# Swaps in a minibinder against ribosomal protein mL53

The target is large ribosomal subunit protein mL53 from Onygenales.

Target sequence: MSIPLHTITSLRTTFSPFSPFSKSCRLFISLLQNPSTANPASPTHINIDITQLPRGSKQLPEMTVGFKGGKELRLEVGRLRMGFKDVVEEVGRIGRLLAKEESLKGDGQRGNTGSS

Starting minibinder: SPPTRKESIEIFKEHIKLLEKYIKNFPEGMFEELAKAYEKYGHGFRADTARNLEIDYKNLVKKLGSKKKAQKEIKEDLRIMVQWHKEAIEVLK

Computed backbone of the complex, before any changes:
Amino acid sequence: MSIPLHTITSLRTTFSPFSPFSKSCRLFISLLQNPSTANPASPTHINIDITQLPRGSKQLPEMTVGFKGGKELRLEVGRLRMGFKDVVEEVGRIGRLLAKEESLKGDGQRGNTGSS
Amino acid sequence: SPPTRKESIEIFKEHIKLLEKYIKNFPEGMFEELAKAYEKYGHGFRADTARNLEIDYKNLVKKLGSKKKAQKEIKEDLRIMVQWHKEAIEVLK
Repeated sequence: MSIPLHTITSLRTTFSPFSPFSKSCRLFISLLQNPSTANPASPTHINIDITQLPRGSKQLPEMTVGFKGGKELRLEVGRLRMGFKDVVEEVGRIGRLLAKEESLKGDGQRGNTGSS
Repeated sequence: SPPTRKESIEIFKEHIKLLEKYIKNFPEGMFEELAKAYEKYGHGFRADTARNLEIDYKNLVKKLGSKKKAQKEIKEDLRIMVQWHKEAIEVLK
């Protein structure tokens, strides 16, 4: 299973933890987290910002995924009734498109001597 | 690096084991223990959820007038969490 999670730099999400529509948000957070991605000093850090809604809130869950290069993908998972597979598939599609765009630019960014 | 699929599956399994422990027993301090267990792996969201669940429990005790009834409700939330982790494992395999 090729999920290009390495292209992700951030996640902002809002949901109620036990709403049926929030499951995909909760599970996607778990895919992103380990000690390395949680560490702000790590080069693989993923900034995860979560707003937890009270039980019974009528606000629908959503998430915004940030990628390397600054592109963002907003997923209205509650309104669109996106399950976990739907989220993974859409994030994966965008990540692969971004990797393809980088390749097509003739990717000469490796080995930059002007910075570390 | 982000977690590999194998690493994510093992983390989910560890969390299931812990949740099932609390479903079987409802020890004092379980919410803070659960929160600290999540923090160990950098799972701040789940740690916050565990602490919020304690607030829910205390409110349920007041609403229902019974610790046993409140514990039953919270155990159902824990079962839902276990089910969702199992579903994620099946997708990740």

The structures and the changes in binding described here are all predictions from a computational model, and none has been measured.

## Trial 1: P2R and I80M

Binder Pro2, in the N-terminal loop, rests against target Leu5 and Thr37, while Ile80 in helix 4 has no stable contact. Swapping them for arginine and methionine is predicted to be strongly beneficial, and this becomes the working design.

The binder shifts its seat. Arg2 has no settled partner, and Ser1 loses its backbone hydrogen bonds to the target. Meanwhile Met80 reaches target Phe18, binder Trp84 meets Pro17, and binder Phe45 gains a backbone hydrogen bond to Gln52. Better enclosure of Pro17 and Phe18 may explain the gain, though neither swap can be credited alone.

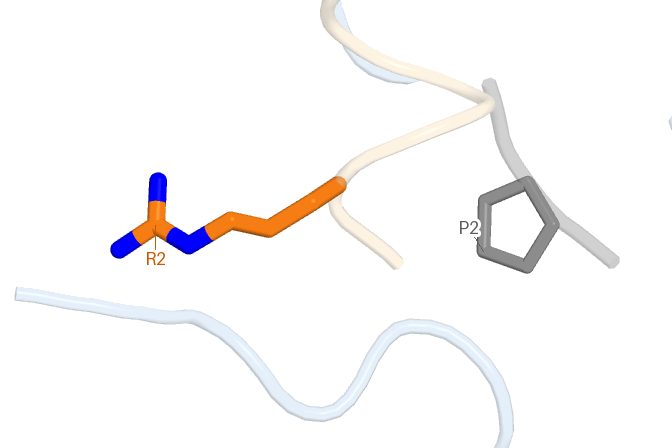
P2R, with the old binder laid onto the new pose, the old side chain gray and the new one orange; target residues, blue in close-ups, are too distant to appear. Dashes in these pictures mark polar contacts in a single prediction; only those that persist from model to model count as bonds in the text.

## Trial 2: D77W

Asp77 in binder helix 4 lies against target Phe18 and forms a salt bridge with Arg55. Tryptophan here is predicted to be strongly deleterious. The indole keeps the Phe18 contact but offers Arg55 nothing in place of the carboxylate, which is the likely cost.

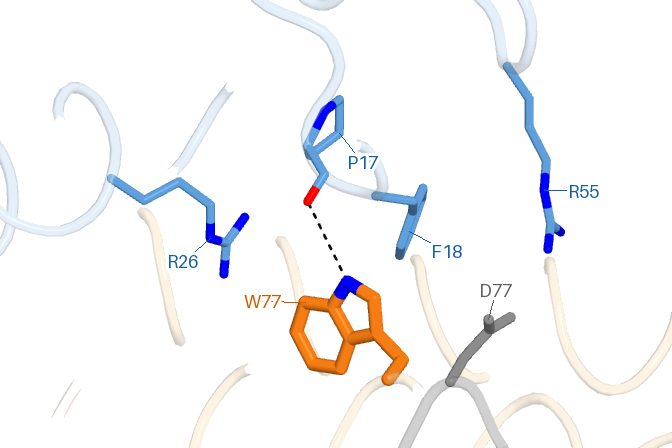
D77W with target Pro17, Phe18, Arg26 and Arg55.

## Trial 3: F45K and L92M

Binder Phe45, in helix 3, nestles among target Phe15, Pro17, Arg26, Ile29 and Ile50, and Leu92 in helix 4 touches target Leu31. The prediction for lysine and methionine at these positions is strongly deleterious. The binder can no longer be placed reliably. A charge entering that largely hydrophobic pocket is the natural suspect, but L92M may contribute.

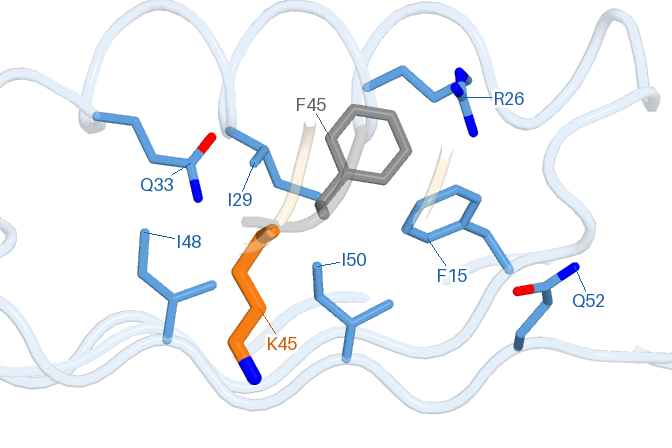
F45K with target residues including Phe15, Arg26, Ile29 and Ile50.

## Trial 4: T49S

Thr49 in binder helix 3 touches target Phe18 and hydrogen-bonds to Gln52. Trimming it to serine is predicted to be highly deleterious, and no dependable bound arrangement emerges. Serine retains the hydroxyl, so the missing methyl probably matters, either for covering Phe18 or for orienting the hydrogen bond.

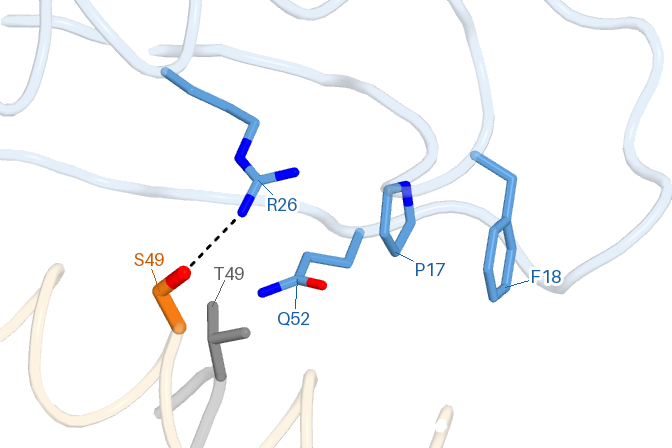
T49S with target Pro17, Phe18, Arg26 and Gln52.

## Trial 5: F12Y and M81W

Phe12 in binder helix 1 contacts target Ser30, and Met81 in helix 4 leans on target Phe18. Together, tyrosine and tryptophan are predicted to be strongly deleterious.

Tyr12 still meets Ser30, but Trp81 only grazes target Pro17, Phe18 and Arg26, and binder Trp84 trades Pro17 for target Lys23. The rigid indole may fit poorly where flexible methionine settles, although its effect cannot be separated from that of Tyr12.

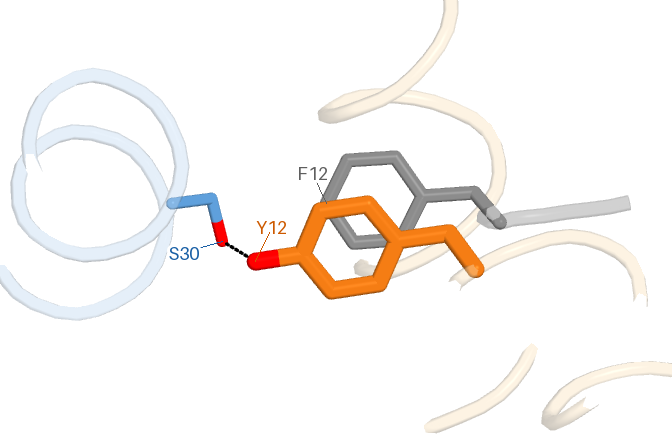
F12Y beside target Ser30.

## Trial 6: Y41F and F45L

This trial removes the hydroxyl from binder Tyr41, which brushes target Asn34 and Pro35 from helix 2, and substitutes leucine for Phe45 in the pocket by target Phe15 and Ile29. The pair comes out as strongly deleterious in the prediction.

The binder moves, leaving Leu45 outside the pocket against target Ser30, with a backbone hydrogen bond to Gln33. Helix 4 picks up other contacts, but binder Trp84 leaves Pro17 and Phe18, and Thr49 loses its bond to target Gln52. Leucine may be too small to anchor the earlier arrangement, with the share of Y41F unknown.

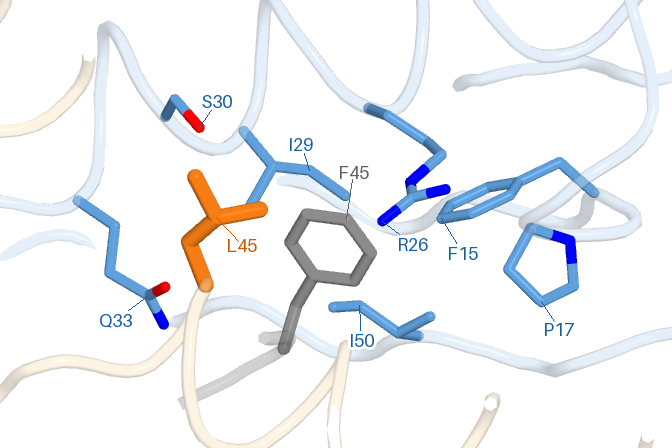
F45L with target residues including Phe15, Ile29, Ser30 and Gln33.

## Trial 7: R5K

Arg5 in binder helix 1 has no persistent contact with the target. Lysine, which keeps the charge, is predicted to be strongly deleterious. The binder's placement becomes uncertain, and the contacts do not explain why.

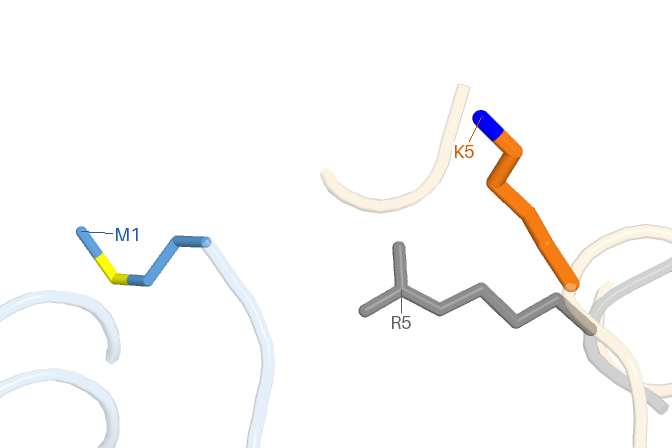
R5K near target Met1, with the variant laid onto the earlier design's pose.

## Trial 8: F45I and E87D

Isoleucine replaces the binder's pocket-filling Phe45, and aspartate replaces Glu87, which pairs with target Lys23 and Arg26 from helix 4. A strongly deleterious effect is predicted.

Ile45 reaches only target Ile50 and Gln52, and Asp87 keeps only the Lys23 salt bridge. Both side chains seem too short to span their predecessors' partners, and either could account for the loss.

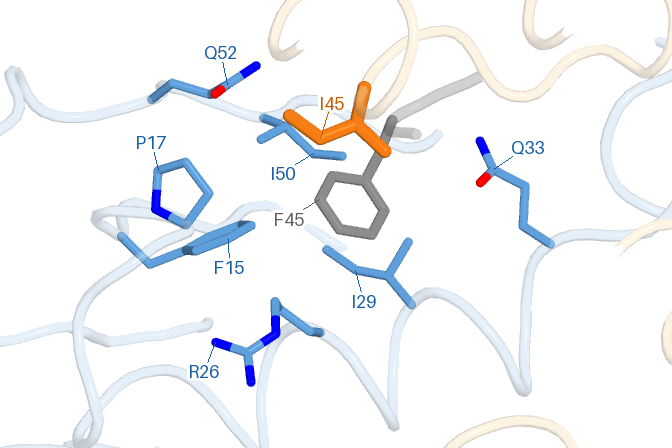
F45I with target residues including Phe15, Ile29, Ile50 and Gln52.

## Trial 9: T49R and V91L

Binder Thr49, the partner of target Phe18 and Gln52, becomes arginine. Val91, which meets target Leu27 and Phe84 from helix 4, becomes leucine. These swaps are predicted to be highly deleterious.

Arg49 lies along target Pro17 and Phe18, but the hydrogen bonds to Gln52 from binder positions 49 and 45 are gone. Leu91 keeps target Phe84 and exchanges Leu27 for Leu31. Taken with T49S, this suggests that threonine's compact, branched shape and hydroxyl both suit the site, though V91L clouds the comparison.

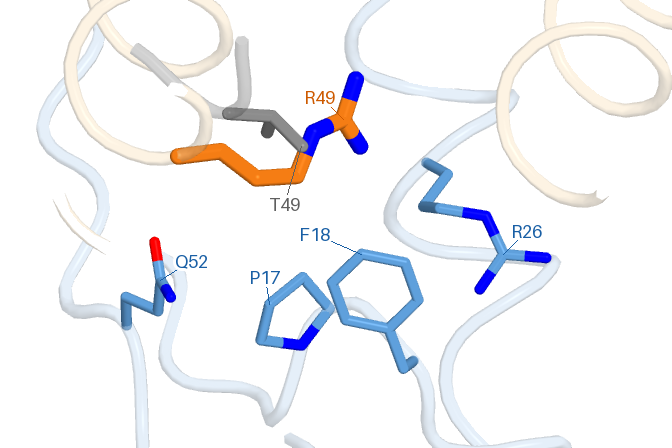
T49R with target Pro17, Phe18, Arg26 and Gln52.

## Trial 10: G29E

Gly29 sits in binder helix 2 without any lasting target contact. Glutamate is predicted to be beneficial and joins the working design. Glu29 has no regular partner on the target either, so the contacts give no explanation. Replacing a flexible glycine may simply steady the helix.

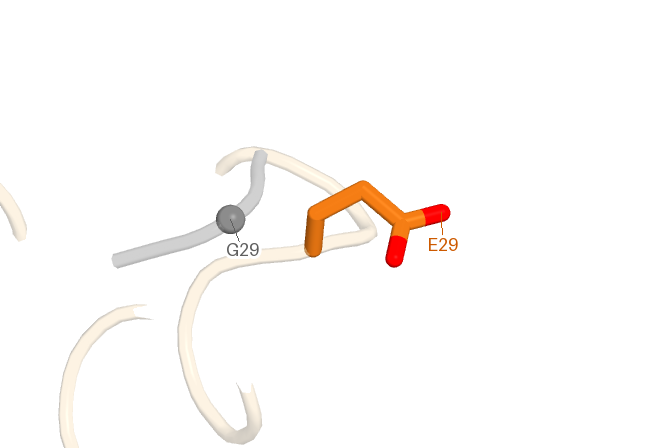
G29E, with no target residue near enough to draw.

## Trial 11: E7R and D77N

Glu7 in binder helix 1, which has no stable target partner, becomes arginine, while Asp77, beside target Phe18 and Arg55, becomes asparagine. The combination is predicted to be strongly deleterious.

Arg7 just skims target Pro35, and Asn77 keeps Phe18 but lacks the salt bridge. Binder Tyr41 also loses Pro35, and Phe45 loses target Arg26 and Ile29. As with D77W, losing the link to Arg55 is a plausible cause, though the charge reversal at position 7 may add to it.

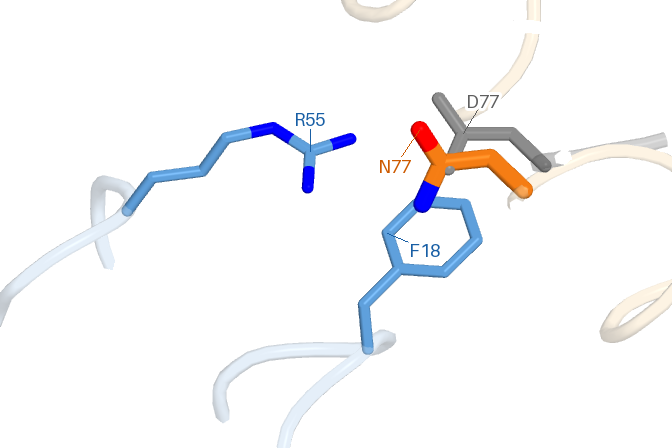
D77N with target Phe18 and Arg55.

## Trial 12: G44Y

Gly44 in binder helix 3 makes glancing contact with target Gln33. The predicted effect of tyrosine is deleterious. Its ring engages Gln33 no more closely, and binder Tyr41 comes away from target Pro35. The added bulk may disturb this edge of the interface without offering anything in return.

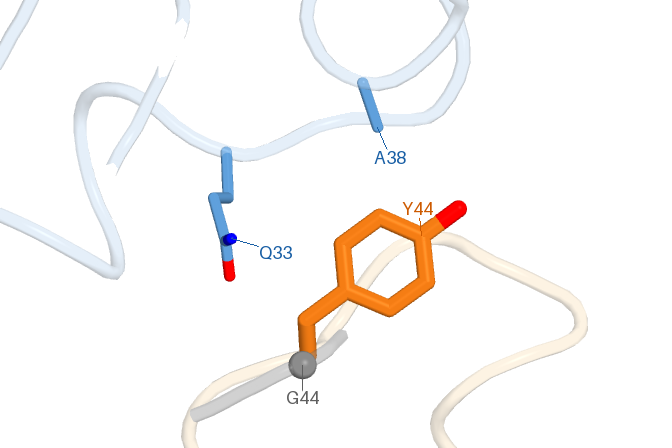
G44Y with target Gln33 and Ala38.

## Trial 13: M81R

Binder Met81, against target Phe18, is swapped for arginine. This is predicted to be strongly deleterious, leaving no well-defined complex. A charged group is probably hard to accommodate in the nonpolar cluster around Phe18. Together with the tryptophan variant, it suggests a preference for a flexible, uncharged side chain of moderate size.

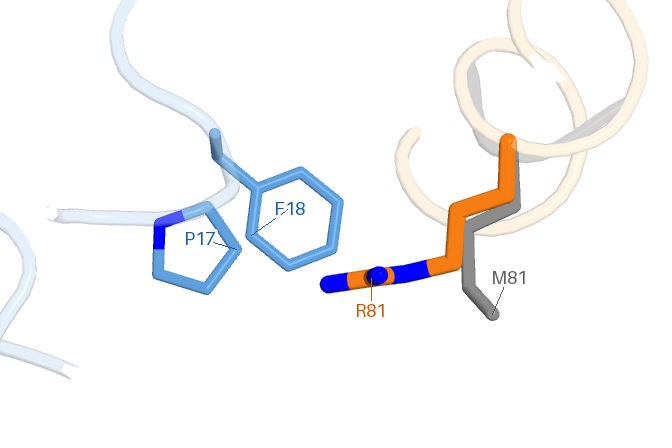
M81R with target Pro17 and Phe18, the variant laid onto the earlier design's pose.

## Trial 14: Y41R

In the working design, binder Tyr41 rests on target Pro35. Arginine in its place is predicted to be highly deleterious.

Arg41 only brushes target Asn34 and Pro35, and the binder repositions. Its Phe12 gains target Leu31 and Phe84, and its His43 bonds to the Gln33 backbone. However, binder Phe45 loses Pro17 and its bond to Gln52, and Thr49 leaves target Phe18. The new contacts apparently cannot make up for loosening helix 3.

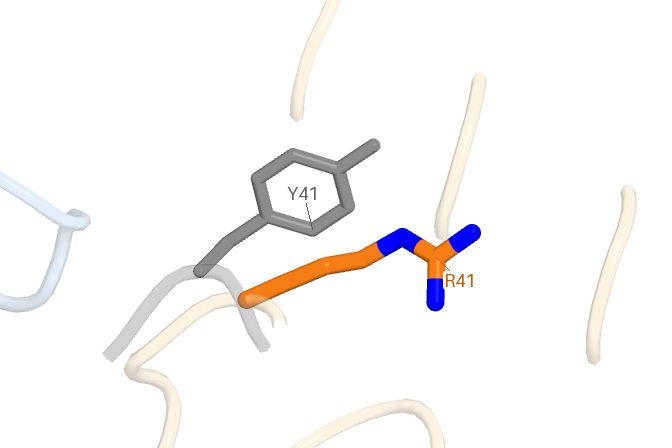
Y41R, with the old binder laid onto the new pose and no target residue close enough to show.

## Trial 15: A88V

Ala88 in binder helix 4 is only just within reach of target Leu27 and Ser30. Valine is predicted to be beneficial, and the working design takes it on.

Val88 sits against Ser30, and binder Pro3 gains target Pro35. Binder Phe12 gives up Ser30, Tyr41 gives up Pro35, and Phe45 loses its backbone bond to target Gln52, so those contacts appear dispensable here. The extra methyl groups probably fill space that alanine leaves open.

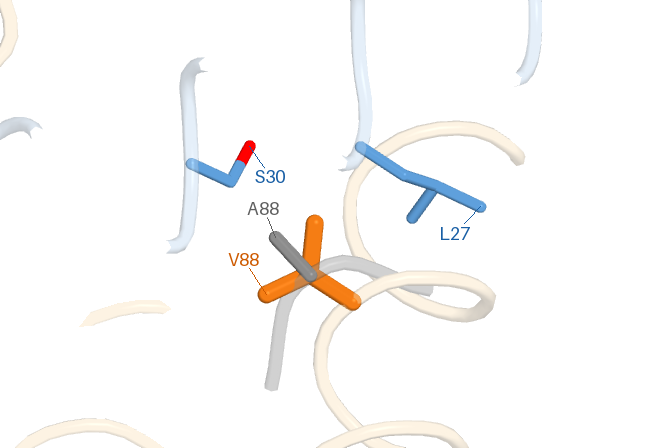
A88V with target Leu27 and Ser30.

## Trial 16: D77Y

Binder Asp77, still touching target Phe18 and paired with Arg55, becomes tyrosine. The swap is predicted to be roughly neutral, and the working design keeps aspartate.

Tyr77 contacts both target residues and hydrogen-bonds to Arg55. That seems to substitute for the salt bridge in a way that tryptophan and asparagine, tried in earlier backgrounds, do not.

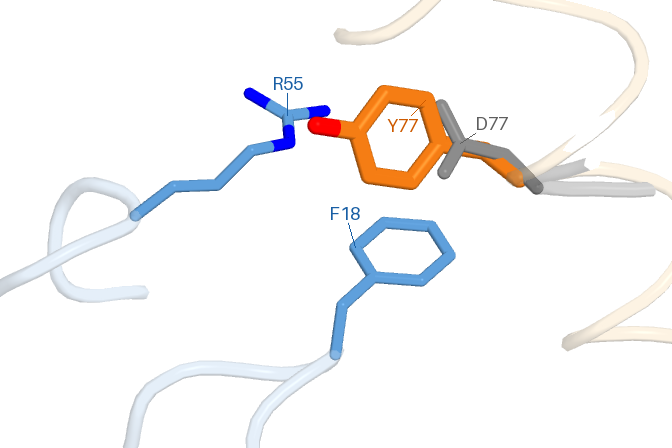
D77Y with target Phe18 and Arg55.

## The design with P2R, G29E, I80M and A88V

The best design overall is the one from trial 15, whose predicted binding is far better than that of the start and whose interface is modelled with confidence.

Final sequence: SRPTRKESIEIFKEHIKLLEKYIKNFPEEMFEELAKAYEKYGHGFRADTARNLEIDYKNLVKKLGSKKKAQKEIKEDLRMMVQWHKEVIEVLK

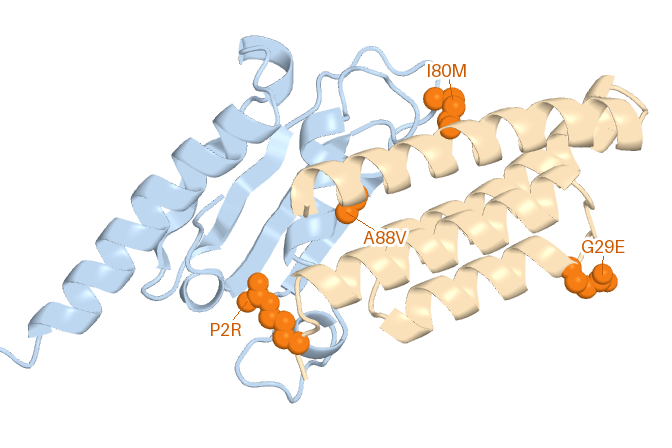
The whole final complex, with the target pale blue, the binder pale orange and the side chains that differ from the start as orange spheres.

## What mL53 wants from a binder

The predictions favor an interface carried by binder helices 3 and 4. At position 45 they favor phenylalanine, filling the pocket formed by target Phe15, Pro17, Arg26, Ile29 and Ile50. Lysine, leucine and isoleucine all fare much worse, although each comes with a second swap.

Around target Phe18, they favor a close, largely nonpolar collar of binder Thr49, Leu53, Met80, Met81 and Trp84, with Thr49 also bonding to target Gln52. Serine at 49 and arginine at 81 are each disfavored alone, as are the paired swaps containing Arg49 or Trp81.

The target's basic residues are best given polar partners. Binder Glu87 spans Lys23 and Arg26, while binder Asp56 and Asp77 pair with Arg55. Position 77 appears to need an interaction with that arginine more than a negative charge, since tyrosine serves about equally well.

Toward the edges, the predictions favor valine over alanine at binder position 88, against target Ser30, and disfavor tyrosine at 44 and arginine at 41. Binder positions without stable target contacts matter too: glutamate is preferred to glycine at 29, and arginine to lysine at 5.